# Side-chain replacements in a minibinder against an Rrf2 family regulator

The target is an Rrf2 family transcriptional regulator from Eubacteriales.

Target sequence: MKISTRGRYGLRAMIDLALHEDEGRVTLAGIAARQDLSLNYLESIFSALKRAGFVIGTAGAQGGYSLARPADQISLQSILEALEGDLSVFEEADIGSPIRAFLKQHVWDVIDREVENTLYATTLADMVKRIQLQESSAESSAL

Starting binder sequence: MSSSDLDDDEEAEEAIEEAEEILQRYRRQFQELQSSGGPFDVDELLDLIEEFWEAAQELSDEFDQ

A model of the two together, with the target as the first chain:
């Protein structure tokens, strides 16, 4: 299973919004330029994010976007669910085999839960902090 | 134990052991990513998750045969 382009671009865009929100108004054109994304595609993504309650948008050419919730309360999982739906390693109706049913319970469901735990534990605030650490590191050890 | 119990039990135990190895590798790599010393960006986290899903899918394919 792979995370879609929509999910990846949505996460990049939300992280960019969270990183720059304190610096002033953040427009989709600004995000698109910094992240090298199509503005039209980004508009589609933010329409979904606004419907899901993650962003507040202001209409008009002078408008911008902001987070609807604090960045430390927005998990990567919640963003991906809004854009992609369910994230599962193995998604299948009843297999009928005893060994497959056992593997589903003891292997696949465990793996799915571990991924969910990771994505729920990681917030936009965590990703912003990682970007800021990277920028500080570039000053002292340029590699 | 049933007439096929040895093969089924060994197969199930092998699958669990392989899954545990996959989970331990993923947890270790995720812990490294969470530290300030790991590579940064969201795409690297997502790539790690996709590698984990690929390993799980390969294990599933092994036992779907």

All structures and binding outcomes described here are computational predictions, not measurements.

## Design 1: alanine 12 to glutamate, isoleucine 16 to leucine, serine 60 to threonine

In binder helix 1, Ala12 touches target Ile99 and Phe102, and Ile16 also meets Phe102. Ser60, in helix 2, lies against target Trp108. Computed binding goes up, and all three replacements are kept.

Glu12 retains only Phe102, Leu16 adds target His106, and Thr60 touches target Leu103 while hydrogen bonding to Trp108. Threonine's methyl and hydroxyl groups may suit this pairing, although its contribution is not isolated.

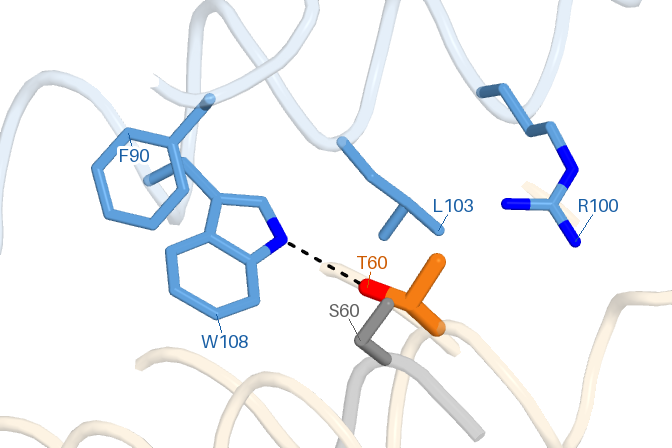
Serine 60 (gray) to threonine (orange), with target residues including Leu103 and Trp108 in blue. In every panel, a dashed line is a polar contact in that particular model; the text follows the consensus of the predictions, so the two can differ.

## Design 2: proline 39 to glutamate, leucine 46 to phenylalanine

Pro39, in the binder's connecting loop, touches target Gln134, while Leu46 in helix 2 sits among target Ile3, Arg8 and Leu11. This is a poorer predicted binder than design 1, which remains the best design so far.

Glu39 only grazes Gln134, and Phe46 extends to target Leu80. Either the weakened loop contact or the ring's fit could be responsible.

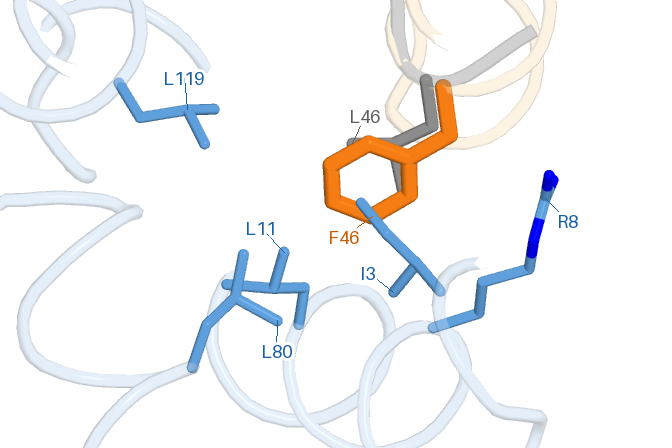
Leucine 46 to phenylalanine, beside target Ile3, Arg8, Leu11 and Leu80.

## Design 3: isoleucine 22 to leucine, phenylalanine 30 to histidine, leucine 46 to lysine

In binder helix 1, Ile22 has no lasting target contact and Phe30 rests on target Thr118. Leu46 faces target Ile3, Arg8 and Leu11. Computed binding falls sharply, and the replacements are dropped.

The binder cannot be placed reliably, so its new contacts are unknown. One plausible cause is lysine's positive charge, near Arg8 in otherwise nonpolar surroundings.

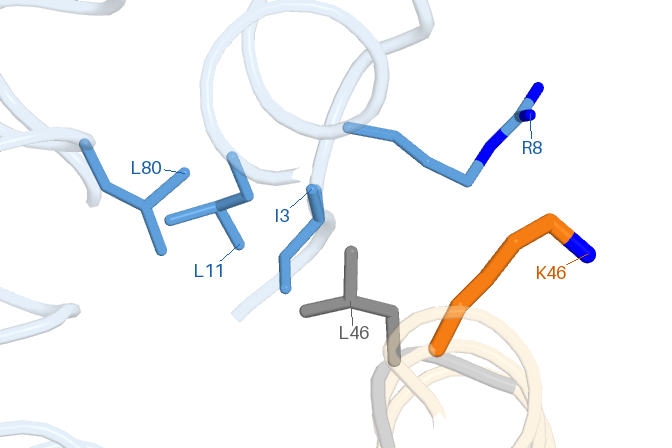
Leucine 46 to lysine, with target Ile3, Arg8, Leu11 and Leu80.

## Design 4: glutamate 12 to lysine, leucine 46 to phenylalanine

Binder Glu12 touches target Phe102, and Leu46 meets target Ile3, Arg8 and Leu11. The pair is predicted to be deleterious, so design 1 stands.

Lys12 still touches Phe102, Phe46 again reaches target Leu80, and binder Leu16 loses target His106. The parallel with design 2 suggests that the ring fits poorly in this setting.

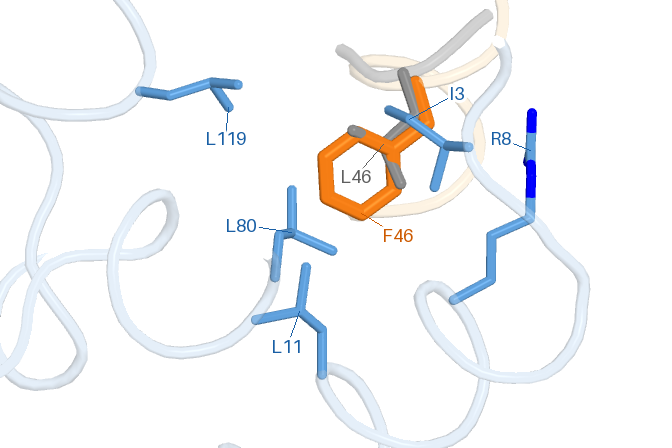
Leucine 46 to phenylalanine, among target Ile3, Arg8, Leu11 and Leu80.

## Design 5: alanine 19 to threonine, tryptophan 53 to tyrosine

Ala19 in binder helix 1 contacts target Val107, and Trp53 in helix 2 covers target Met1, Lys2, Ile3 and Val115. The result is a better predicted binder and becomes the best design so far.

Tyr53 keeps Val115, gains target Val89, Trp108 and Ile111, and hydrogen bonds to target Asp112. Thr19 makes only glancing contacts. Tyrosine may help by combining a ring for the nonpolar surface with a hydroxyl for the carboxylate, but it is not tested alone.

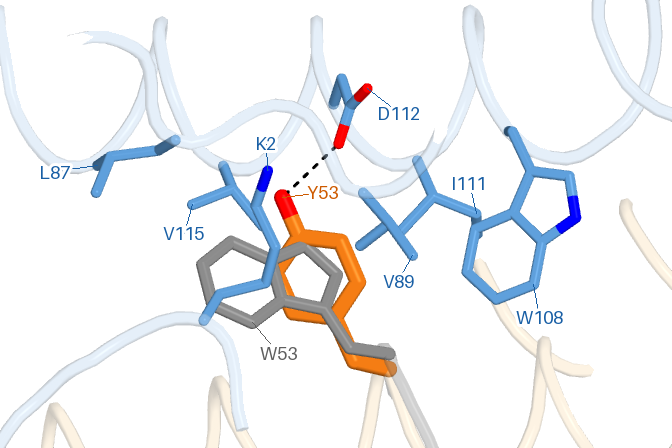
Tryptophan 53 to tyrosine, with target Val89, Trp108, Ile111, Asp112 and Val115.

## Design 6: isoleucine 49 to lysine, phenylalanine 52 to tyrosine

In binder helix 2, Ile49 touches target Val115 and Leu119, and Phe52 touches target Ile111, Glu114 and Val115. The replacements are expected to reduce affinity and are not kept.

Lys49 retains its neighbors, reaches target Ile3 and hydrogen bonds to target Gln77, while Tyr52 merely brushes Ile111 and Val115. Burying a charge may cost more than the hydrogen bond returns.

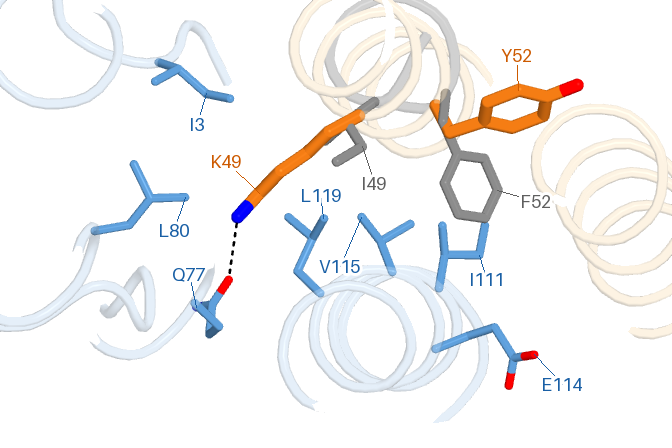
Isoleucine 49 to lysine and phenylalanine 52 to tyrosine, with target Gln77, Ile111, Val115 and Leu119.

## Design 7: glycine 38 to valine, leucine 46 to phenylalanine

Gly38 in the binder loop makes a backbone hydrogen bond to target Gln134, and Leu46 adjoins target Ile3, Arg8 and Leu11. Computed binding goes down, leaving design 5 in place.

Val38 has no persistent contact, and Phe46 once more reaches target Leu80. Valine may restrict the loop, but the ring's placement could also explain the loss.

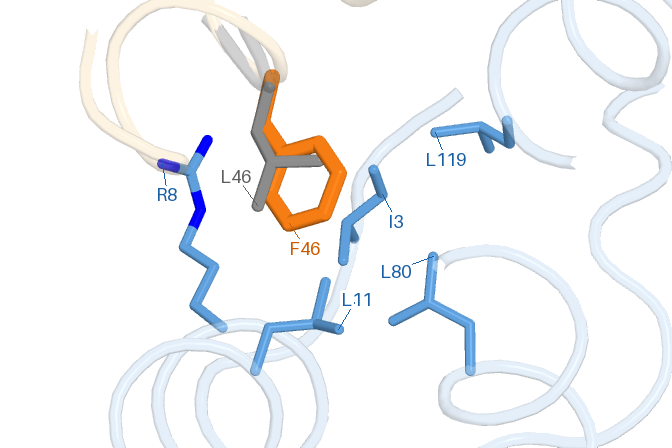
Leucine 46 to phenylalanine, near target Ile3, Arg8, Leu11 and Leu80.

## Design 8: isoleucine 22 to threonine, leucine 23 to proline

Midway along binder helix 1, Ile22 lacks a stable target partner and Leu23 leans on target Glu114. This design is a much poorer predicted binder and is set aside.

Thr22 stays unengaged, Pro23 meets target Val110, and binder Phe52 loses target Glu114 and Val115. Proline cannot donate a backbone hydrogen bond and probably distorts the helix.

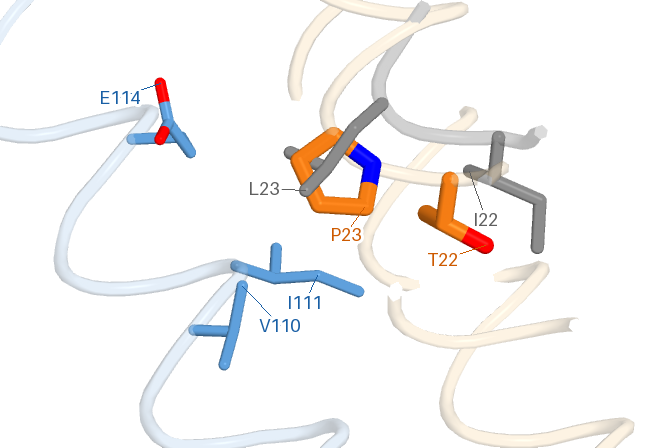
Leucine 23 to proline and isoleucine 22 to threonine, with target Val110, Ile111 and Glu114.

## Design 9: glutamate 50 to leucine, tyrosine 53 to threonine, alanine 56 to leucine

Along binder helix 2, Glu50 forms a salt bridge with target Arg8, Tyr53 engages target Asp112 and its nonpolar neighbors, and Ala56 touches target Trp108 and Ile111. The combination is predicted to be strongly deleterious and is discarded.

Leu50 only skims target Met1 and Arg8, Thr53 keeps just target Val89, and Leu56 just Ile111. Losing the salt bridge, ring and hydrogen bond together likely explains the large drop.

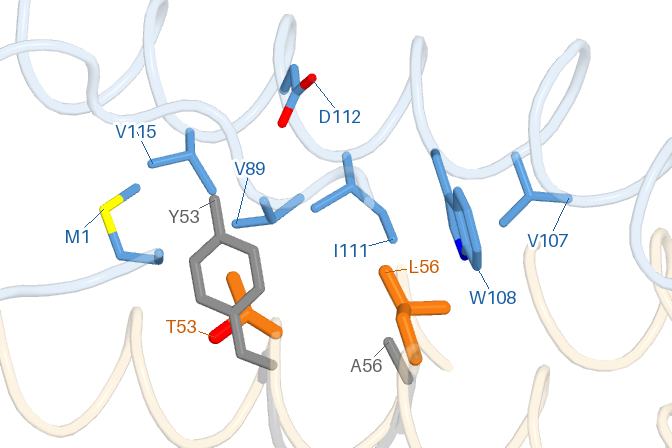
Tyrosine 53 to threonine and alanine 56 to leucine, with target Val89, Trp108, Ile111 and Asp112.

## Design 10: phenylalanine 30 to isoleucine, glutamate 50 to asparagine

Binder Phe30 rests on target Thr118, and Glu50 pairs with target Arg8. Computed binding is essentially unchanged, and design 5 is retained.

Ile30 still touches Thr118, while Asn50 trades the salt bridge for a hydrogen bond to the backbone of target Ile3. One polar interaction may compensate for the other.

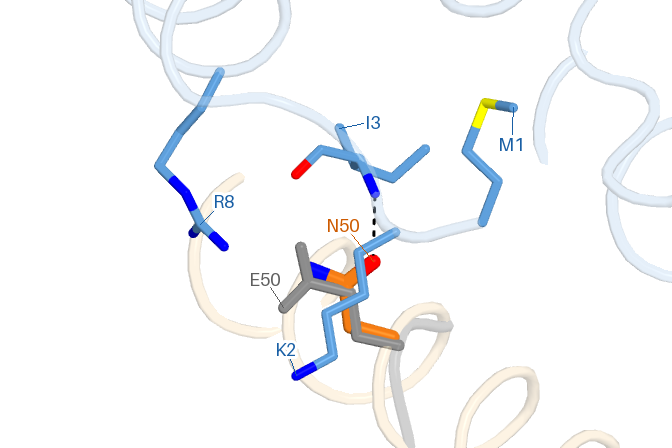
Glutamate 50 to asparagine, with target Met1, Lys2, Ile3 and Arg8.

## Design 11: glutamate 12 to serine, leucine 46 to methionine

Binder Glu12 contacts target Phe102, and Leu46 contacts target Ile3, Arg8 and Leu11. The replacements are predicted to be neutral and are not carried forward.

Both new residues keep the same partners. Flexible, nonpolar methionine appears to stand in for leucine, and position 12 seems not to need a charge.

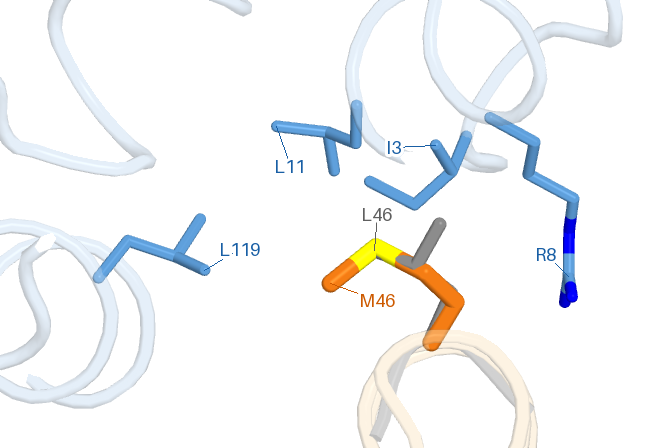
Leucine 46 to methionine, with target Ile3, Arg8, Leu11 and Leu119.

## Design 12: alanine 15 to isoleucine, glutamine 34 to leucine, phenylalanine 52 to alanine

In binder helix 1, Ala15 grazes target Phe102 and Leu103, and Gln34 makes a backbone hydrogen bond to target Arg130. Phe52 lies against target Ile111, Glu114 and Val115. Together the replacements are expected to enhance affinity, and all are kept.

Ile15 settles against Phe102 and Leu103, and Leu34 preserves the backbone bond. Ala52 hardly reaches Ile111, but binder Ile22 and Leu23 now contact it. Added bulk at 15 and reduced bulk at 52 may jointly seat helix 1 more closely.

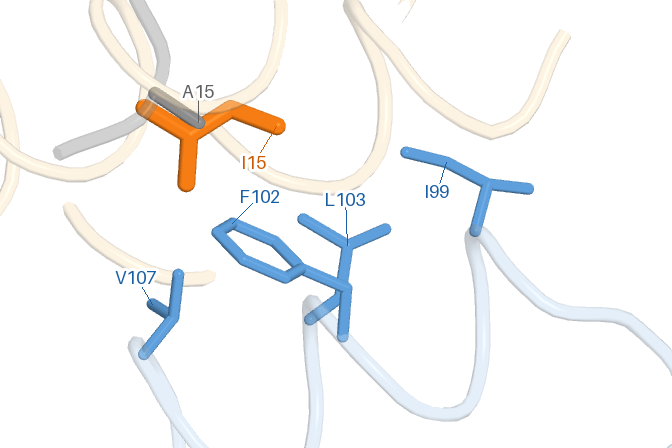
Alanine 15 to isoleucine, with target Ile99, Phe102, Leu103 and Val107.

## Design 13: leucine 16 to tryptophan, leucine 34 to valine

Binder Leu16 touches target Phe102 and His106, and Leu34 has a backbone hydrogen bond to target Arg130. Computed binding drops steeply, so design 12 remains the best design so far.

These contacts persist, but binder Glu12, Ile15 and Ile22 lose target Phe102, Leu103 and Ile111, respectively. Bulky tryptophan may displace helix 1, and valine, which favors helices less than leucine does, may weaken its end.

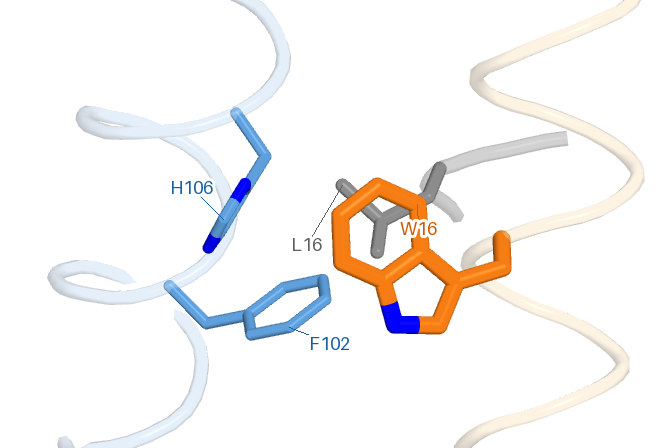
Leucine 16 to tryptophan, beside target Phe102 and His106.

## Design 14: alanine 56 to methionine, threonine 60 to methionine

Binder Ala56 touches target Trp108, and Thr60 touches target Leu103, Val107 and Trp108. The design is a poorer predicted binder and is not adopted.

Met56 shifts to target Val107 and Ile111, Met60 keeps threonine's partners, and binder Ile22 loses Ile111. The longer side chains may crowd a closely fitted surface.

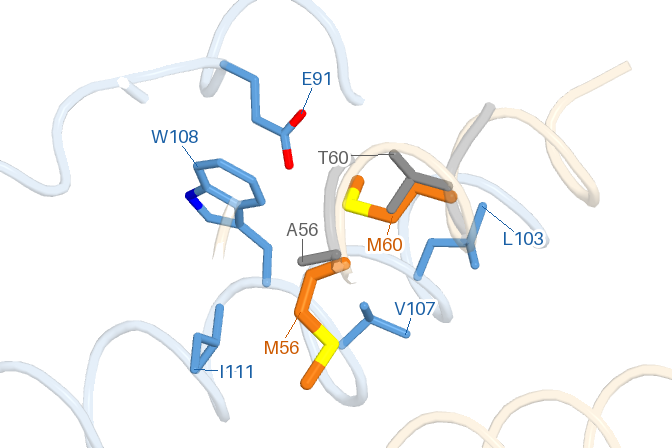
Threonine 60 to methionine and alanine 56 to methionine, with target Leu103, Val107, Trp108 and Ile111.

## Design 15: serine 35 to lysine, phenylalanine 40 to threonine

Ser35, at the end of binder helix 1, brushes target Arg130. Loop residue Phe40 lies against target Met127 and Arg130, with a backbone hydrogen bond to target Gln134. The pair is expected to reduce affinity greatly and is dropped.

Lys35 finds no stable partner. Thr40 contacts Arg130 and hydrogen bonds to Gln134 but loses Met127, suggesting a lost hydrophobic anchor. Lysine may also repel Arg130.

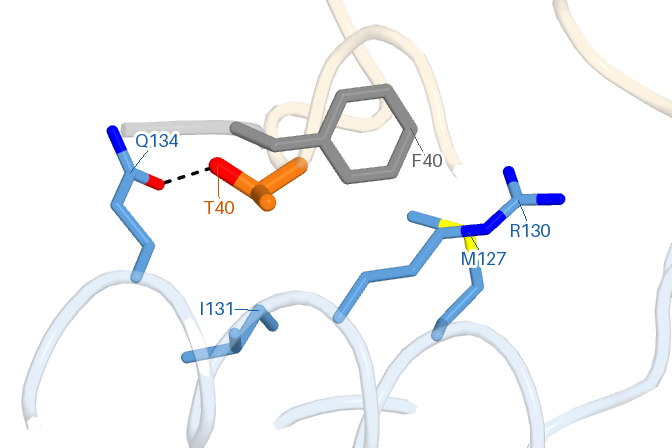
Phenylalanine 40 to threonine, with target Met127, Arg130, Ile131 and Gln134.

## Design 16: leucine 46 to phenylalanine, glutamate 50 to aspartate

Binder Leu46 contacts target Ile3, Arg8 and Leu11. One turn away, Glu50 touches target Lys2 and forms a salt bridge with Arg8. Computed binding goes up relative to design 12, and both replacements are kept.

Phe46 now adds target Arg12 instead of the Leu80 contact seen in designs 2, 4 and 7. Asp50 leaves Lys2 but keeps the salt bridge. The shorter acid may let the ring settle differently, although the replacements inherited from design 12 could also matter.

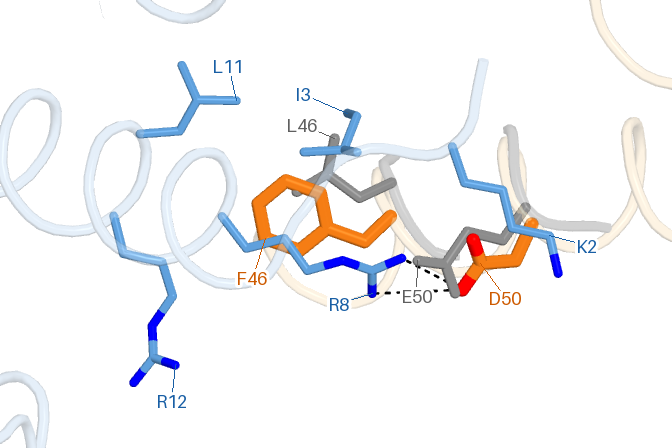
Leucine 46 to phenylalanine and glutamate 50 to aspartate, with target Ile3, Arg8, Leu11 and Arg12.

## Design 17: glutamate 12 to lysine, aspartate 64 to threonine

Binder Glu12 touches target Phe102, and Asp64, near the binder's C-terminus, forms a salt bridge with target Arg100. The predicted effect is neutral, so design 16 stands.

Lys12 keeps Phe102, and Thr64 touches Arg100 without the charge pairing. This terminal salt bridge probably contributes little.

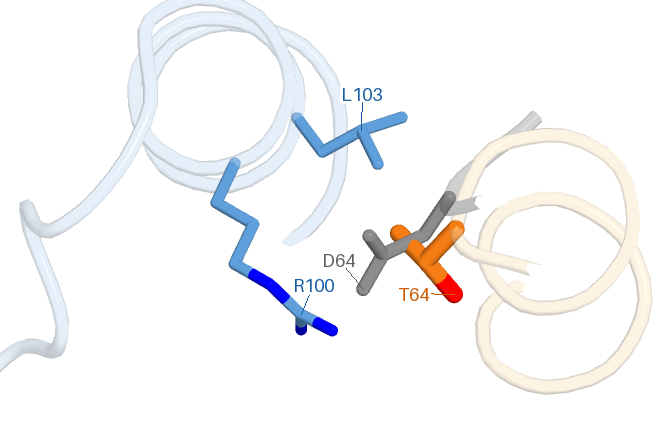
Aspartate 64 to threonine, with target Arg100 and Leu103.

## Design 18: serine 36 to glycine, glycine 38 to glutamate

Both binder loop residues make backbone hydrogen bonds to target Arg130, and Ser36 also bonds through its side chain. Computed binding stays about level, and neither replacement is kept.

Gly36 scarcely meets Arg130, while Glu38 preserves its backbone bond. A negative charge near the arginine might offset the lost serine bonds, although no salt bridge appears.

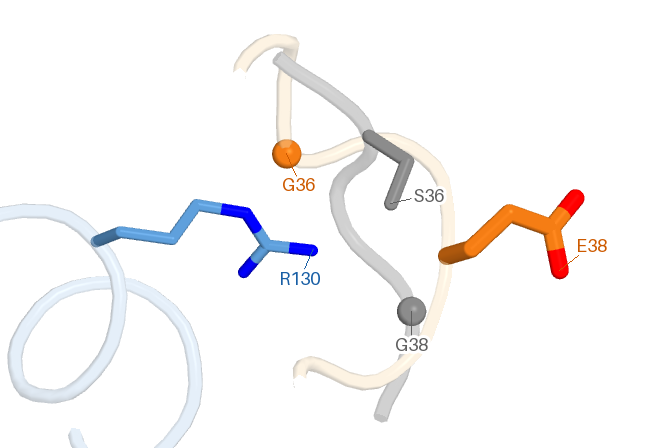
Glycine 38 to glutamate and serine 36 to glycine, beside target Arg130.

## The final design and what the predictions favor

Design 16 is the best overall, combining the replacements of designs 1, 5, 12 and 16. It is a far better predicted binder than the starting sequence, with a confidently modelled interface.

Final binder sequence: MSSSDLDDDEEEEEILEETEEILQRYRRQFQELLSSGGPFDVDELFDLIDEAYEAAQELTDEFDQ

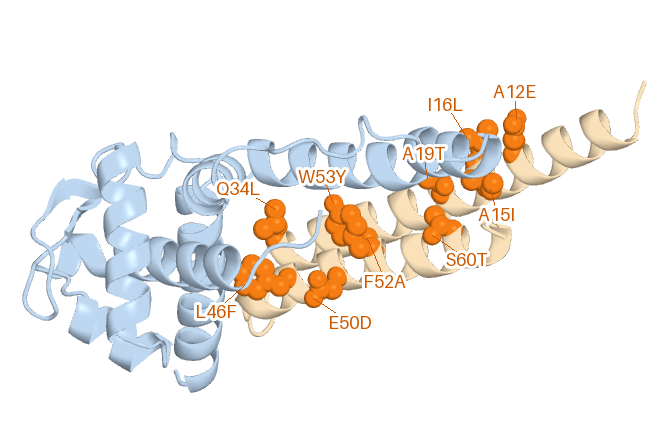
The final complex, with the target pale blue, the binder pale orange and side chains that differ from the start as orange spheres.

The predictions favor a largely nonpolar binder face along the target stretch from Phe102 to Leu119. Helix 1 supplies aliphatic Ile15, Leu16, Ile22 and Leu23, followed by Tyr26 and a hydrophobic residue at 30. Helix 2 supplies nonpolar Ile49, small residues at 52, 56 and 60, and Tyr53, whose hydroxyl reaches target Asp112. Binder Arg27 adds a salt bridge to target Glu114.

In the binder loop, they favor aromatic Phe40 against target Met127, supported by backbone hydrogen bonds to target Arg130 and Gln134. Near target Arg8, they favor a hydrophobic residue at binder position 46 and an acidic or hydrogen-bonding one at 50. Phenylalanine at 46 accompanies a gain only in the design that also introduces Asp50. Binder positions 12 and 64 appear tolerant.

Computed binding is poorer in designs with lysine at 46 or 49, proline within helix 1, tryptophan at 16, long side chains at 56 and 60, or no ring at 40 or 53. Because every design combines replacements, these single-position preferences remain inferences.